The antibody Fv covered a helical face of the cyanobacterial large ribosomal subunit protein uL29, where exposed hydrophobic side chains lay among lysines and arginines. All structures and binding effects described here were computed rather than measured.

Target sequence: MALPKIEDARKLSDEELAEEIAATKRKLFDLRFQQATRRLEKPHEFKHTKHRLGQLMTVEREREIAQTEIAVNSEQ

Starting Fv: VH: QVQLQESGPGLVKPSETLSLTCTVSGFSLSLSFWHWVRQAPGKGLEWLGVITDDGSTIYNTPFTSRLTISVDTSKNQFSLKLSSVTAADTAVYYCAREEYTDFEHWGQGTLVTVSS VL: EIVLTQSPDFQSVTPKEKVTITCRASQSVDDFLHWYQQKPDQSPKLLIKHASTLESGIPSRFSGSGSGTDFTLTINSLEAEDAATYYCQQGDVLPLTFGQGTKLEIK

Here is the predicted structure of the unmutated complex.
């Protein structure tokens, strides 16, 4: 299974990004629960989910920084 | 800004139940994992367990028979109950919010002493 | 359970010197290793997340490195205010675990 690409996260609208972050966090909790109860059969899925969440949060941070820069420039 | 604050009795008698509540402000419970961590005086940090907003929990192994963590989304609170306490349960109890596997936000901590 | 072993347990250090604290995991935690500072009567404070990412508001003299099982926290020029206890924490596998702590004191 190929690792997710950050470019796919960058295509999401703000609303889609928020929804995907929430869904990915829930999936990560479910995988942690499977691991803690020794039911995790696909360790690559855990790795992919961690990687995906990191990409989504990176895009979220990038958009927050961009909104701050727009606000500062418009006040000049 | 997210703020967490622990509340509850600071003194609990042996064999009774320790009960604490974490009140969360500035953030909804529905998007994070909520943890309890404790620290005995002069000792290190000990993870107790985690709860999600839908009530799913995982407890650290030594506490599975005595620990209950619950959530009340209408009050934006989550709670800890530890039954059958002994002097070994004397500690500062922290609630904490997990961001992405790390604990960025912690409560101030509350000391609970188990003593006759 | 993943055991995190810190070294040293205690160190008395001179201001302006470089300090290195290590954390060794009993199995790989990838980069899900985080560092905290705790001063007396205070909550832990996140310093470094994901092995090497400096938390917002933390002075740049703090840095982190490593992956897998061997991790290092570095204070590049120690300040008096850095006297504290330092903990590593892994977030990869439940139960979450902390290192036993490293106490730094100023000479």
């Amino acid at each position: 299974m190929a690792l997710p690409k950050i470019e796919d996260a960058r295509k999401l609208s703000d609303e889609e990004l928020a929804e995907e972050i929430a869904a990915t966090k829930r999936k990560l909790f479910d995988l942690r629960f499977q691991q803690a109860t020794r039911r995790l059969e696909k360790p690559h899925e855990f790795k992919h989910t961690k990687h995906r969440l990191g990409q989504l949060m990176t895009v979220e941070r990038e958009r927050e920084i961009a909104q701050t820069e727009i606000a500062v420039n418009s006040e000049q | 800004q997210v703020q967490l604050q622990e509340s509850g009795p600071g003194l609990v008698k042996p064999s009774e139940t320790l009960s604490l509540t974490c009140t969360v402000s500035g953030f909804s419970l529905s998007l994070s994992f909520w943890h309890w961590v404790r620290q005995a005086p002069g000792k290190g940090l000990e993870w107790l367990g985690v709860i999600t907003d839908d009530g799913s929990t995982i407890y650290n192994t030594p506490f599975t028979s005595r620990l209950t963590i619950s959530v009340d989304t209408s009050k934006n609170q989550f709670s800890l109950k530890l039954s059958s306490v002994t002097a070994a349960d004397t500690a500062v109890y922290y609630c904490a919010r997990e961001e992405y596997t790390d604990f960025e936000h912690w409560g101030q901590g509350t000391l609970v002493t188990v003593s006759s | 359970e993943i055991v995190l072993t810190q070294s040293p347990d205690f160190q008395s250090v001179t201001p302006k010197e470089k300090v290195t604290i290590t954390c060794r995991a009993s199995q790989s935690v990838d980069d899900f290793l985080h560092w905290y500072q705790q001063k007396p009567d205070q909550s832990p404070k996140l310093l470094i997340k994901h092995a090497s990412t400096l938390e917002s508001g933390i002075p740049s003299r703090f840095s982190g490195s490593g992956s897998g099982t061997d991790f290092t926290l570095t204070i590049n020029s120690l300040e008096a205010e850095d006297a504290a206890t330092y903990y590593c924490q892994q977030g990869d596998v439940l139960p979450l675990t902390f290192g036993q702590g490293t106490k730094l004191e100023i000479k």

Numbering is sequential along each chain, and residues without a VH or VL label belong to the target. Initially, VH CDR1 and CDR2 surrounded Phe29, VH Tyr100 lay against Leu53 and Met57, and acidic side chains paired with Arg26, Arg32 and Lys50. Each mutant was compared with its parent, the best design up to that point.

VH p.Phe33Ser/p.Tyr100Ile was predicted to be harmless, although without benefit, so the parent was kept. The serine gave up most of the packing on Lys25 and Phe29, while the isoleucine retained Leu53 and Met57 but lost a hydrogen bond to the Lys50 backbone. New packing of VH Thr101 on Lys50 may have partly compensated.

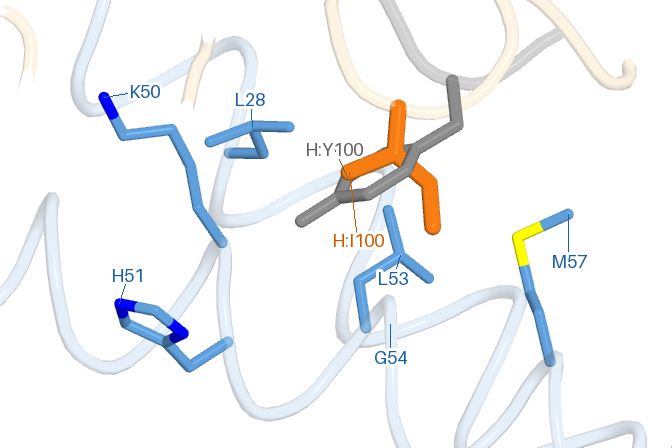
VH p.Tyr100Ile near Lys50, Leu53 and Met57, with the old side chain gray, the new one orange and target residues blue. In every panel, a dashed line is a polar contact in that particular model; the text counts only contacts that most of the models share.

VH p.Leu31Met with VL p.Val93Ile was expected to leave affinity essentially unchanged and was not retained. The methionine rested on Ala22 and lost the backbone hydrogen bond to Lys25, which gained a salt bridge with VH Glu99. The isoleucine only grazed Gln35, and these changes apparently balanced.

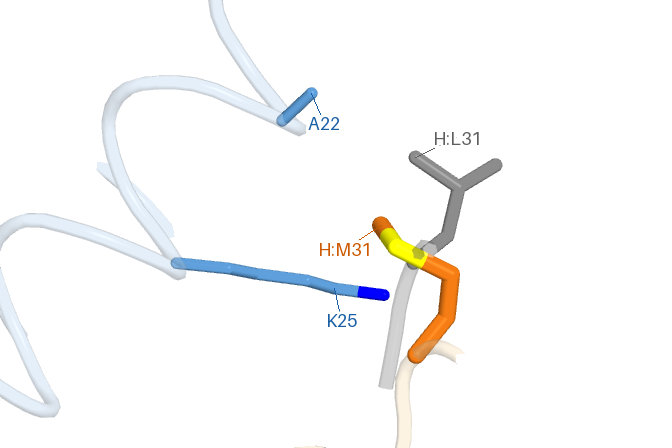
VH p.Leu31Met beside Ala22 and Lys25.

VH p.Ser32Glu/p.Ser56Lys was expected to enhance affinity and became the parent. VH Glu32 formed a salt bridge with Lys25 where serine had made no stable contact, and VH Lys56 reached Asp30 while preserving the packing on Phe29. Charge complementarity probably explained the gain, although neither mutation was tested alone.

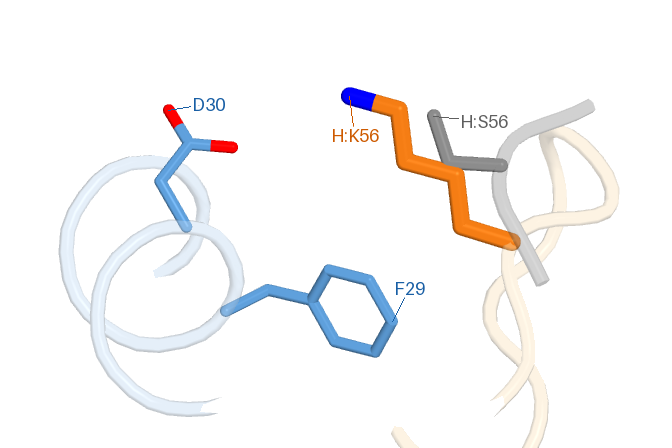
VH p.Ser56Lys with Phe29 and Asp30.

The calculation strongly disfavored VH p.Phe33Arg/p.Thr52Val with VL p.Gly91Thr/p.Asp92Thr. No reliable binding mode emerged. In the parent, both VH positions had packed on Phe29 and VL Asp92 had paired with Lys50, so support from both chains may have been disturbed.

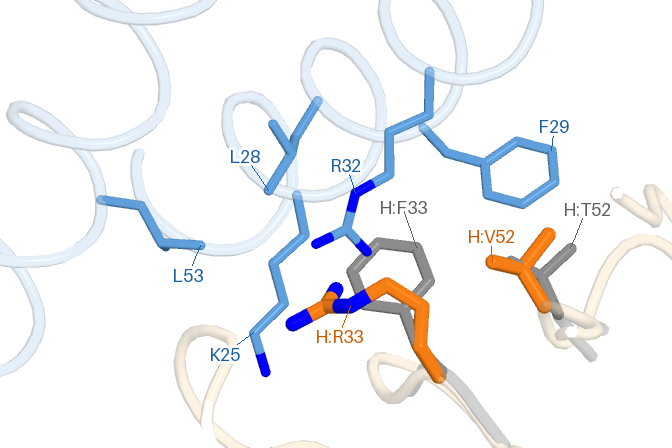
VH p.Phe33Arg/p.Thr52Val superposed on the parent pose, near Lys25, Leu28 and Phe29.

VH p.Leu29Ile/p.Ile58Phe was predicted to be helpful and was carried forward. In CDR2, VH Phe58 kept the isoleucine's contacts with Phe29, Phe33 and Ala36, though not Arg32, and its ring plausibly suited this aromatic patch. VH position 29 made no lasting contact before or after, but could have acted indirectly. Elsewhere, VH Asp53 and VH Asp54 settled against Arg26, while VH Glu98 lost its salt bridge to Arg32.

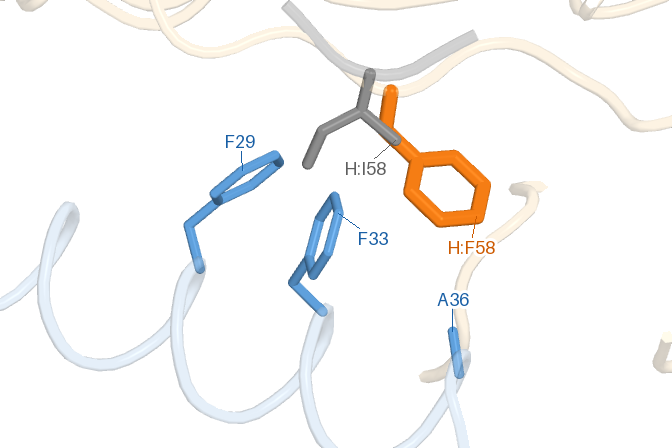
VH p.Ile58Phe by Phe29, Phe33 and Ala36, with the old binder superposed on the new pose.

VH p.Phe33Met/p.Val50Tyr/p.Tyr100Asp with VL p.Phe32Ile was expected to reduce affinity sharply, and the Fv could not be placed with confidence. The replaced residues had covered Phe29, Lys50 and the patch formed by Leu28, Leu53 and Met57. Crowding at Phe29 and a carboxylate facing that nonpolar patch were both possible causes.

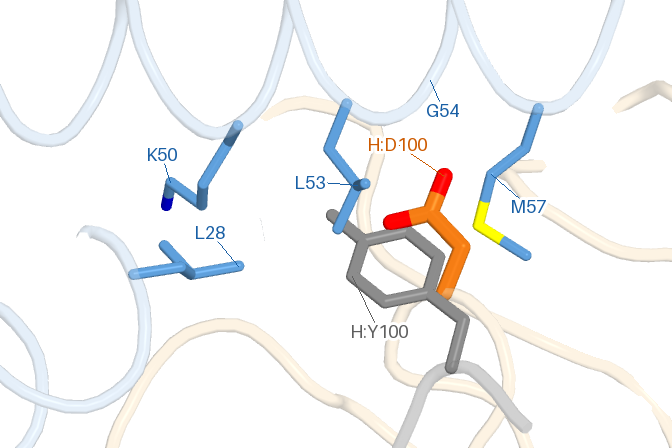
VH p.Tyr100Asp with Leu28, Leu53 and Met57.

VH p.Lys56Leu/p.Thr57Tyr with VL p.Phe32Trp/p.Asp92Tyr was predicted to be very harmful. This mutant also lacked a dependable pose. It removed the charges that had paired VH Lys56 with Asp30 and VL Asp92 with Arg32 and Lys50, and the added aromatic bulk may have been difficult to accommodate.

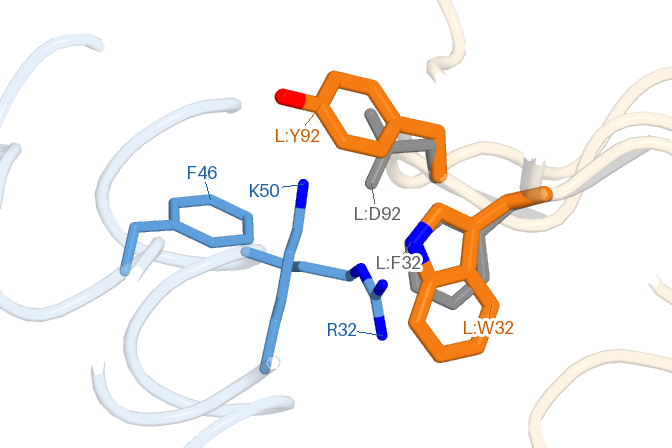
VL p.Phe32Trp/p.Asp92Tyr superposed on the parent pose, near Arg32, Phe46 and Lys50.

VH p.Thr57Trp/p.Tyr100Glu was disfavored by the calculation. The tryptophan remained peripheral, and neighboring VH Phe58 lost contact with Phe29. In CDR3, the glutamate kept Met57 but relinquished Leu28 and Leu53, suggesting that a charged side chain was a poor cover for these hydrophobic residues.

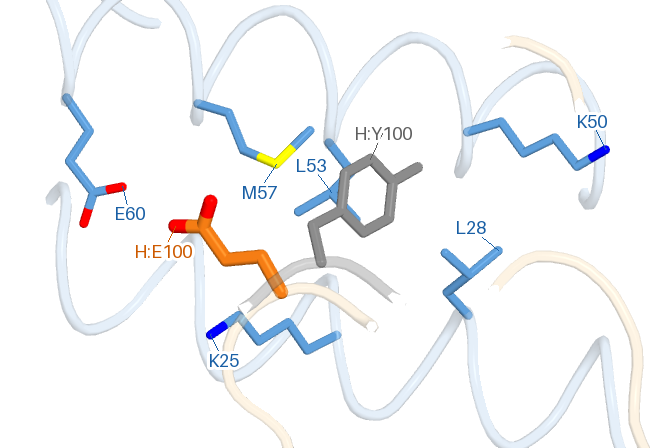
VH p.Tyr100Glu near Leu28, Leu53, Met57 and Glu60.

For VH p.Asp53Met/p.Lys56Tyr/p.Phe58Trp with VL p.Asp30Glu, a large reduction in affinity was expected. Salt bridges from VH Asp53 to Arg26, VH Lys56 to Asp30 and VL Asp30 to Lys50 disappeared, and the tryptophan missed Phe29. A restored pairing of VH Glu98 with Arg32 apparently could not offset these losses.

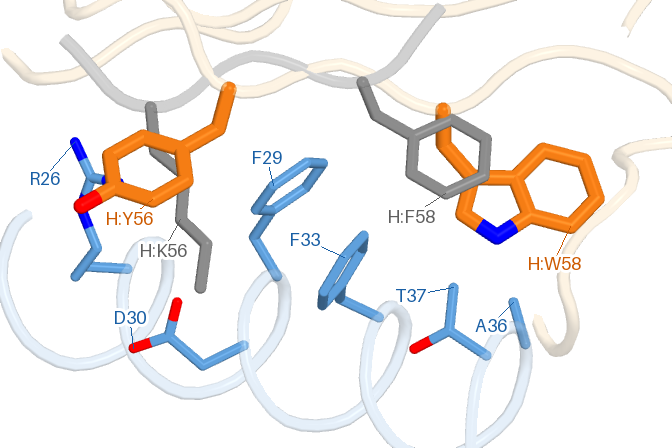
VH p.Lys56Tyr/p.Phe58Trp alongside Phe29, Asp30, Phe33 and Ala36.

VH p.Phe33Ile/p.Asp54Asn was predicted to be harmful. The isoleucine retained Lys25 but no longer reached Phe29, and the neutral asparagine only brushed Arg26, against which the aspartate had packed. The accompanying loss of the VL Asp92 salt bridge to Arg32 may also have contributed.

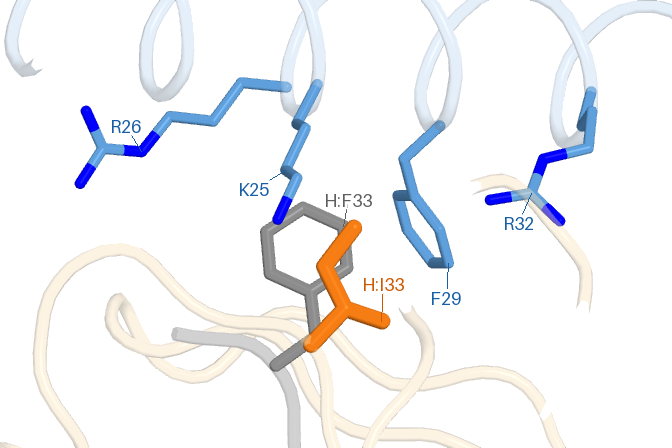
VH p.Phe33Ile beside Lys25, Arg26 and Phe29.

VH p.Leu31Gly/p.Glu32Tyr/p.Asp54Thr/p.Phe58Val was heavily disfavored by the calculation. Glycine largely withdrew from Ala22 and valine fell short of Ala36, whereas threonine still met Arg26 and tyrosine, like the preceding glutamate, scarcely reached Lys25. Thinner packing was a plausible cause, together with lost bonds between VL Asp92 and Arg32.

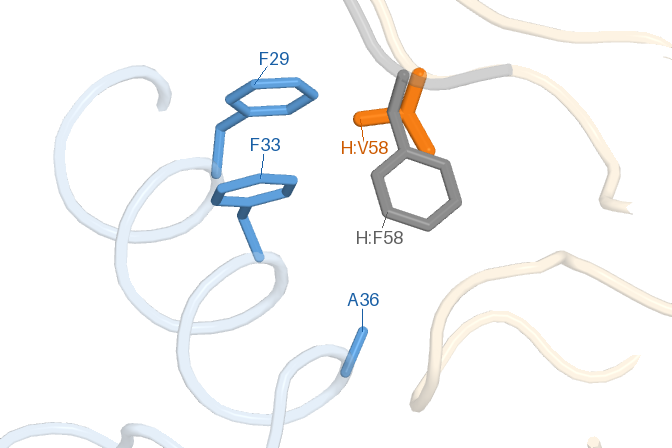
VH p.Phe58Val with Phe29, Phe33 and Ala36.

VH p.Lys56Ala/p.Phe58Met was expected to reduce affinity greatly. Alanine reached neither Phe29 nor Asp30, and methionine retained only Phe33 of the patch beneath the former ring. The result suggested that this stretch of CDR2 was an important anchor.

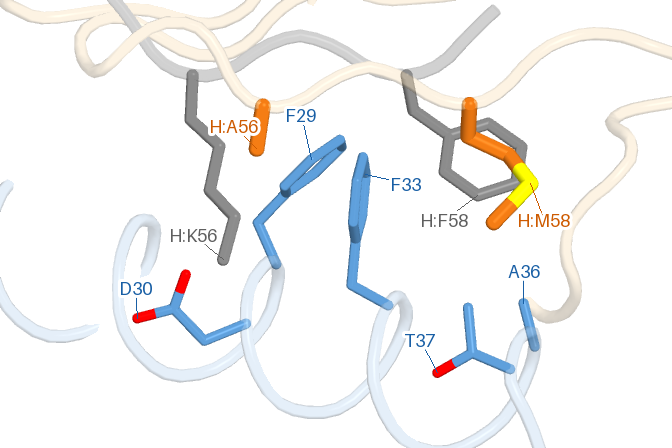
VH p.Lys56Ala/p.Phe58Met near Phe29, Asp30, Phe33 and Ala36.

VH p.Asp53Tyr with VL p.Leu94Tyr was predicted to be harmful. VL Tyr94 packed on Phe29 and Arg32 as the leucine had, but VH Tyr53 abandoned Arg26, and VL Asp92 lost its salt bridge to Arg32. Poorer charge pairing with these arginines probably contributed.

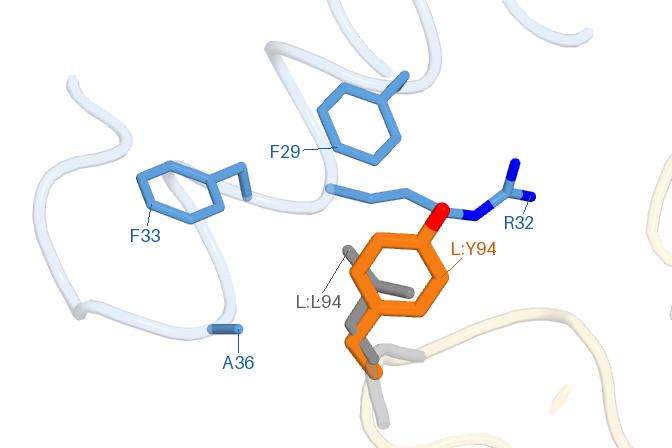
VL p.Leu94Tyr beside Phe29, Arg32 and Phe33.

VH p.Thr52Asp/p.Phe103Leu with VL p.Thr53Ile/p.Asp92Leu was favored by the calculation and became the parent. VH Asp52 kept the contact with Phe29 and added a salt bridge to Arg26. VL Leu92 exchanged ion pairs with Arg32 and Lys50 for hydrophobic packing on Phe46, while VH Glu98 took over Arg32, perhaps making the exchange affordable. VH Leu103 stayed clear of the target and VL Ile53 merely approached Met57. No single mutation could be credited.

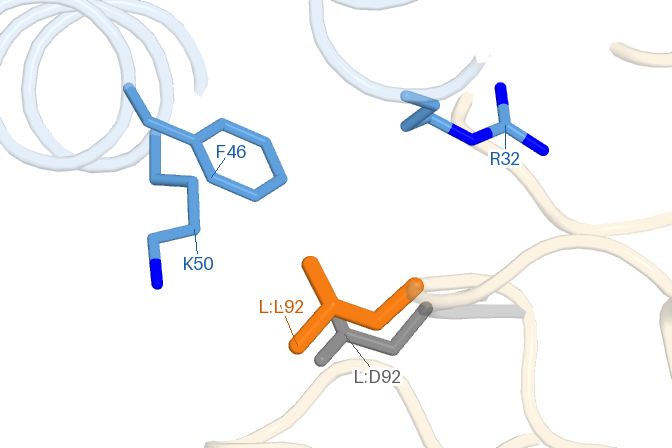
VL p.Asp92Leu among Arg32, Phe46 and Lys50.

VH p.Phe58Tyr/p.Tyr100Trp was expected to reduce affinity substantially. VH Tyr58 preserved the packing on Phe33 and Ala36. The tryptophan, however, shifted toward Leu28, Arg32 and Lys50, leaving Ile21, Lys25 and Met57 and forfeiting a hydrogen bond to Glu60. This rearrangement was the more visible explanation, although a cost from the new hydroxyl at VH position 58 could not be excluded.

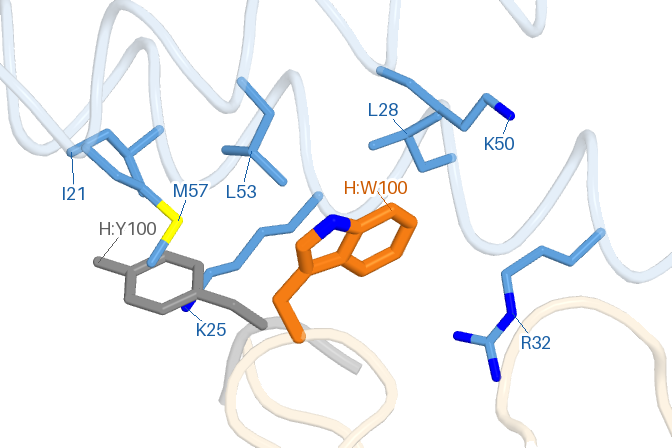
VH p.Tyr100Trp with Ile21, Leu28, Arg32, Leu53 and Met57.

VL p.Gly91Leu/p.Leu94Asn was predicted to be severely harmful and yielded no trustworthy complex. VL Gly91 had formed a backbone hydrogen bond with Arg32, where a bulky side chain may have lacked room. VL Leu94 had only skirted Arg32, Phe33 and Ala36.

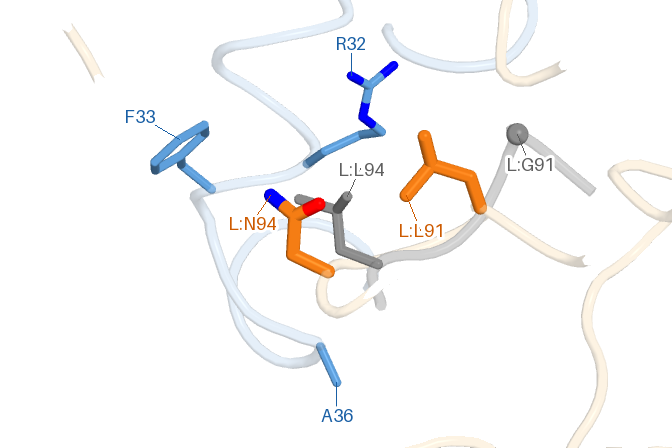
VL p.Gly91Leu/p.Leu94Asn near Arg32, Phe33 and Ala36.

VH p.Asp54Thr/p.Glu104Gly was predicted to be harmless but did not displace the parent. By this stage VH Asp54 had only a marginal contact with Arg26, which threonine lost, and VH position 104 engaged the target in neither form. These acids therefore appeared dispensable.

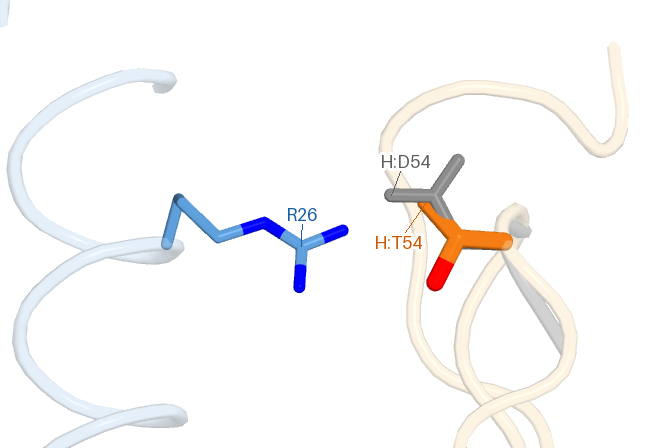
VH p.Asp54Thr and Arg26.

VH p.Asp53Lys/p.Phe58Gln with VL p.Gly91Ser/p.Leu92Ile was strongly disfavored by the calculation. Lysine replaced the salt bridge to Arg26 with a presumably repulsive like charge, and glutamine set a polar side chain against Phe33 and Ala36. VL Ser91 preserved the backbone hydrogen bond to Arg32, but VL Ile92 loosened the packing on Phe46.

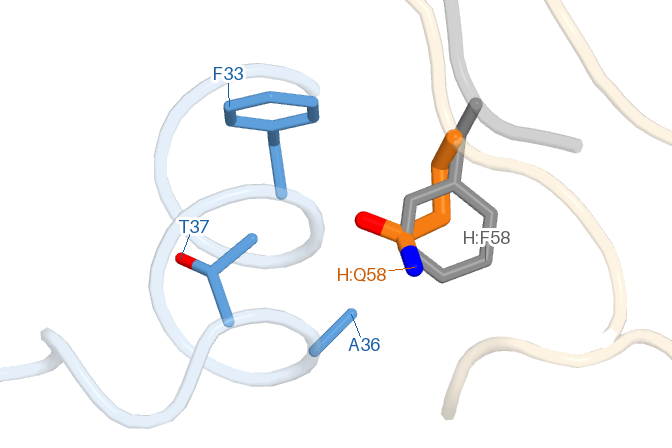
VH p.Phe58Gln beside Phe33, Ala36 and Thr37.

The best design combined VH p.Leu29Ile/p.Ser32Glu/p.Thr52Asp/p.Ser56Lys/p.Ile58Phe/p.Phe103Leu with VL p.Thr53Ile/p.Asp92Leu. The calculation favored it greatly over the starting Fv, although its interface was predicted with only moderate confidence.

Final Fv: VH: QVQLQESGPGLVKPSETLSLTCTVSGFSISLEFWHWVRQAPGKGLEWLGVIDDDGKTFYNTPFTSRLTISVDTSKNQFSLKLSSVTAADTAVYYCAREEYTDLEHWGQGTLVTVSS VL: EIVLTQSPDFQSVTPKEKVTITCRASQSVDDFLHWYQQKPDQSPKLLIKHASILESGIPSRFSGSGSGTDFTLTINSLEAEDAATYYCQQGLVLPLTFGQGTKLEIK

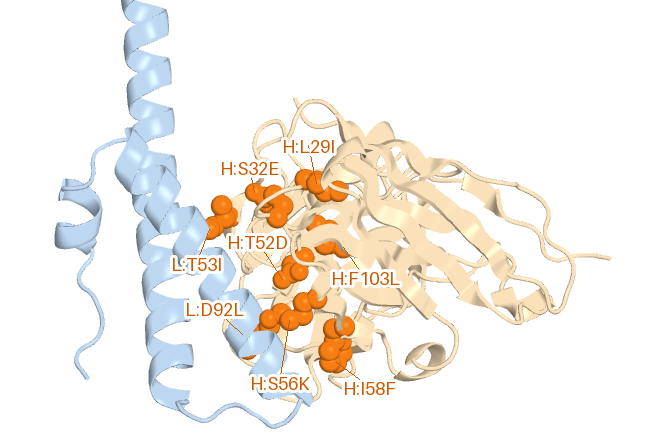
The final complex, with the target pale blue, the binder pale orange and side chains differing from the start as orange spheres.

Overall, the predictions favored hydrophobic packing bordered by matched charges. VH Phe33, VH Val50 and VH Phe58 covered the patch around Phe29, Phe33 and Ala36, VL Leu92 met Phe46, and VH Tyr100 covered Leu53 and Met57. Around them, the preferred design paired VH Glu32 with Lys25, VH Asp52 and VH Asp53 with Arg26, VH Glu98 with Arg32, VL Asp30 with Lys50, and VH Lys56 with target Asp30. Serine at VH position 33 and isoleucine at VH position 100 were tolerated together in the starting Fv, so aromatic rings were not always required there. Although mutations were only tested in combination, the predictions argued against replacing VH Asp53, VH Lys56 or VH Phe58, placing an acid or tryptophan at VH position 100, or enlarging VL Gly91.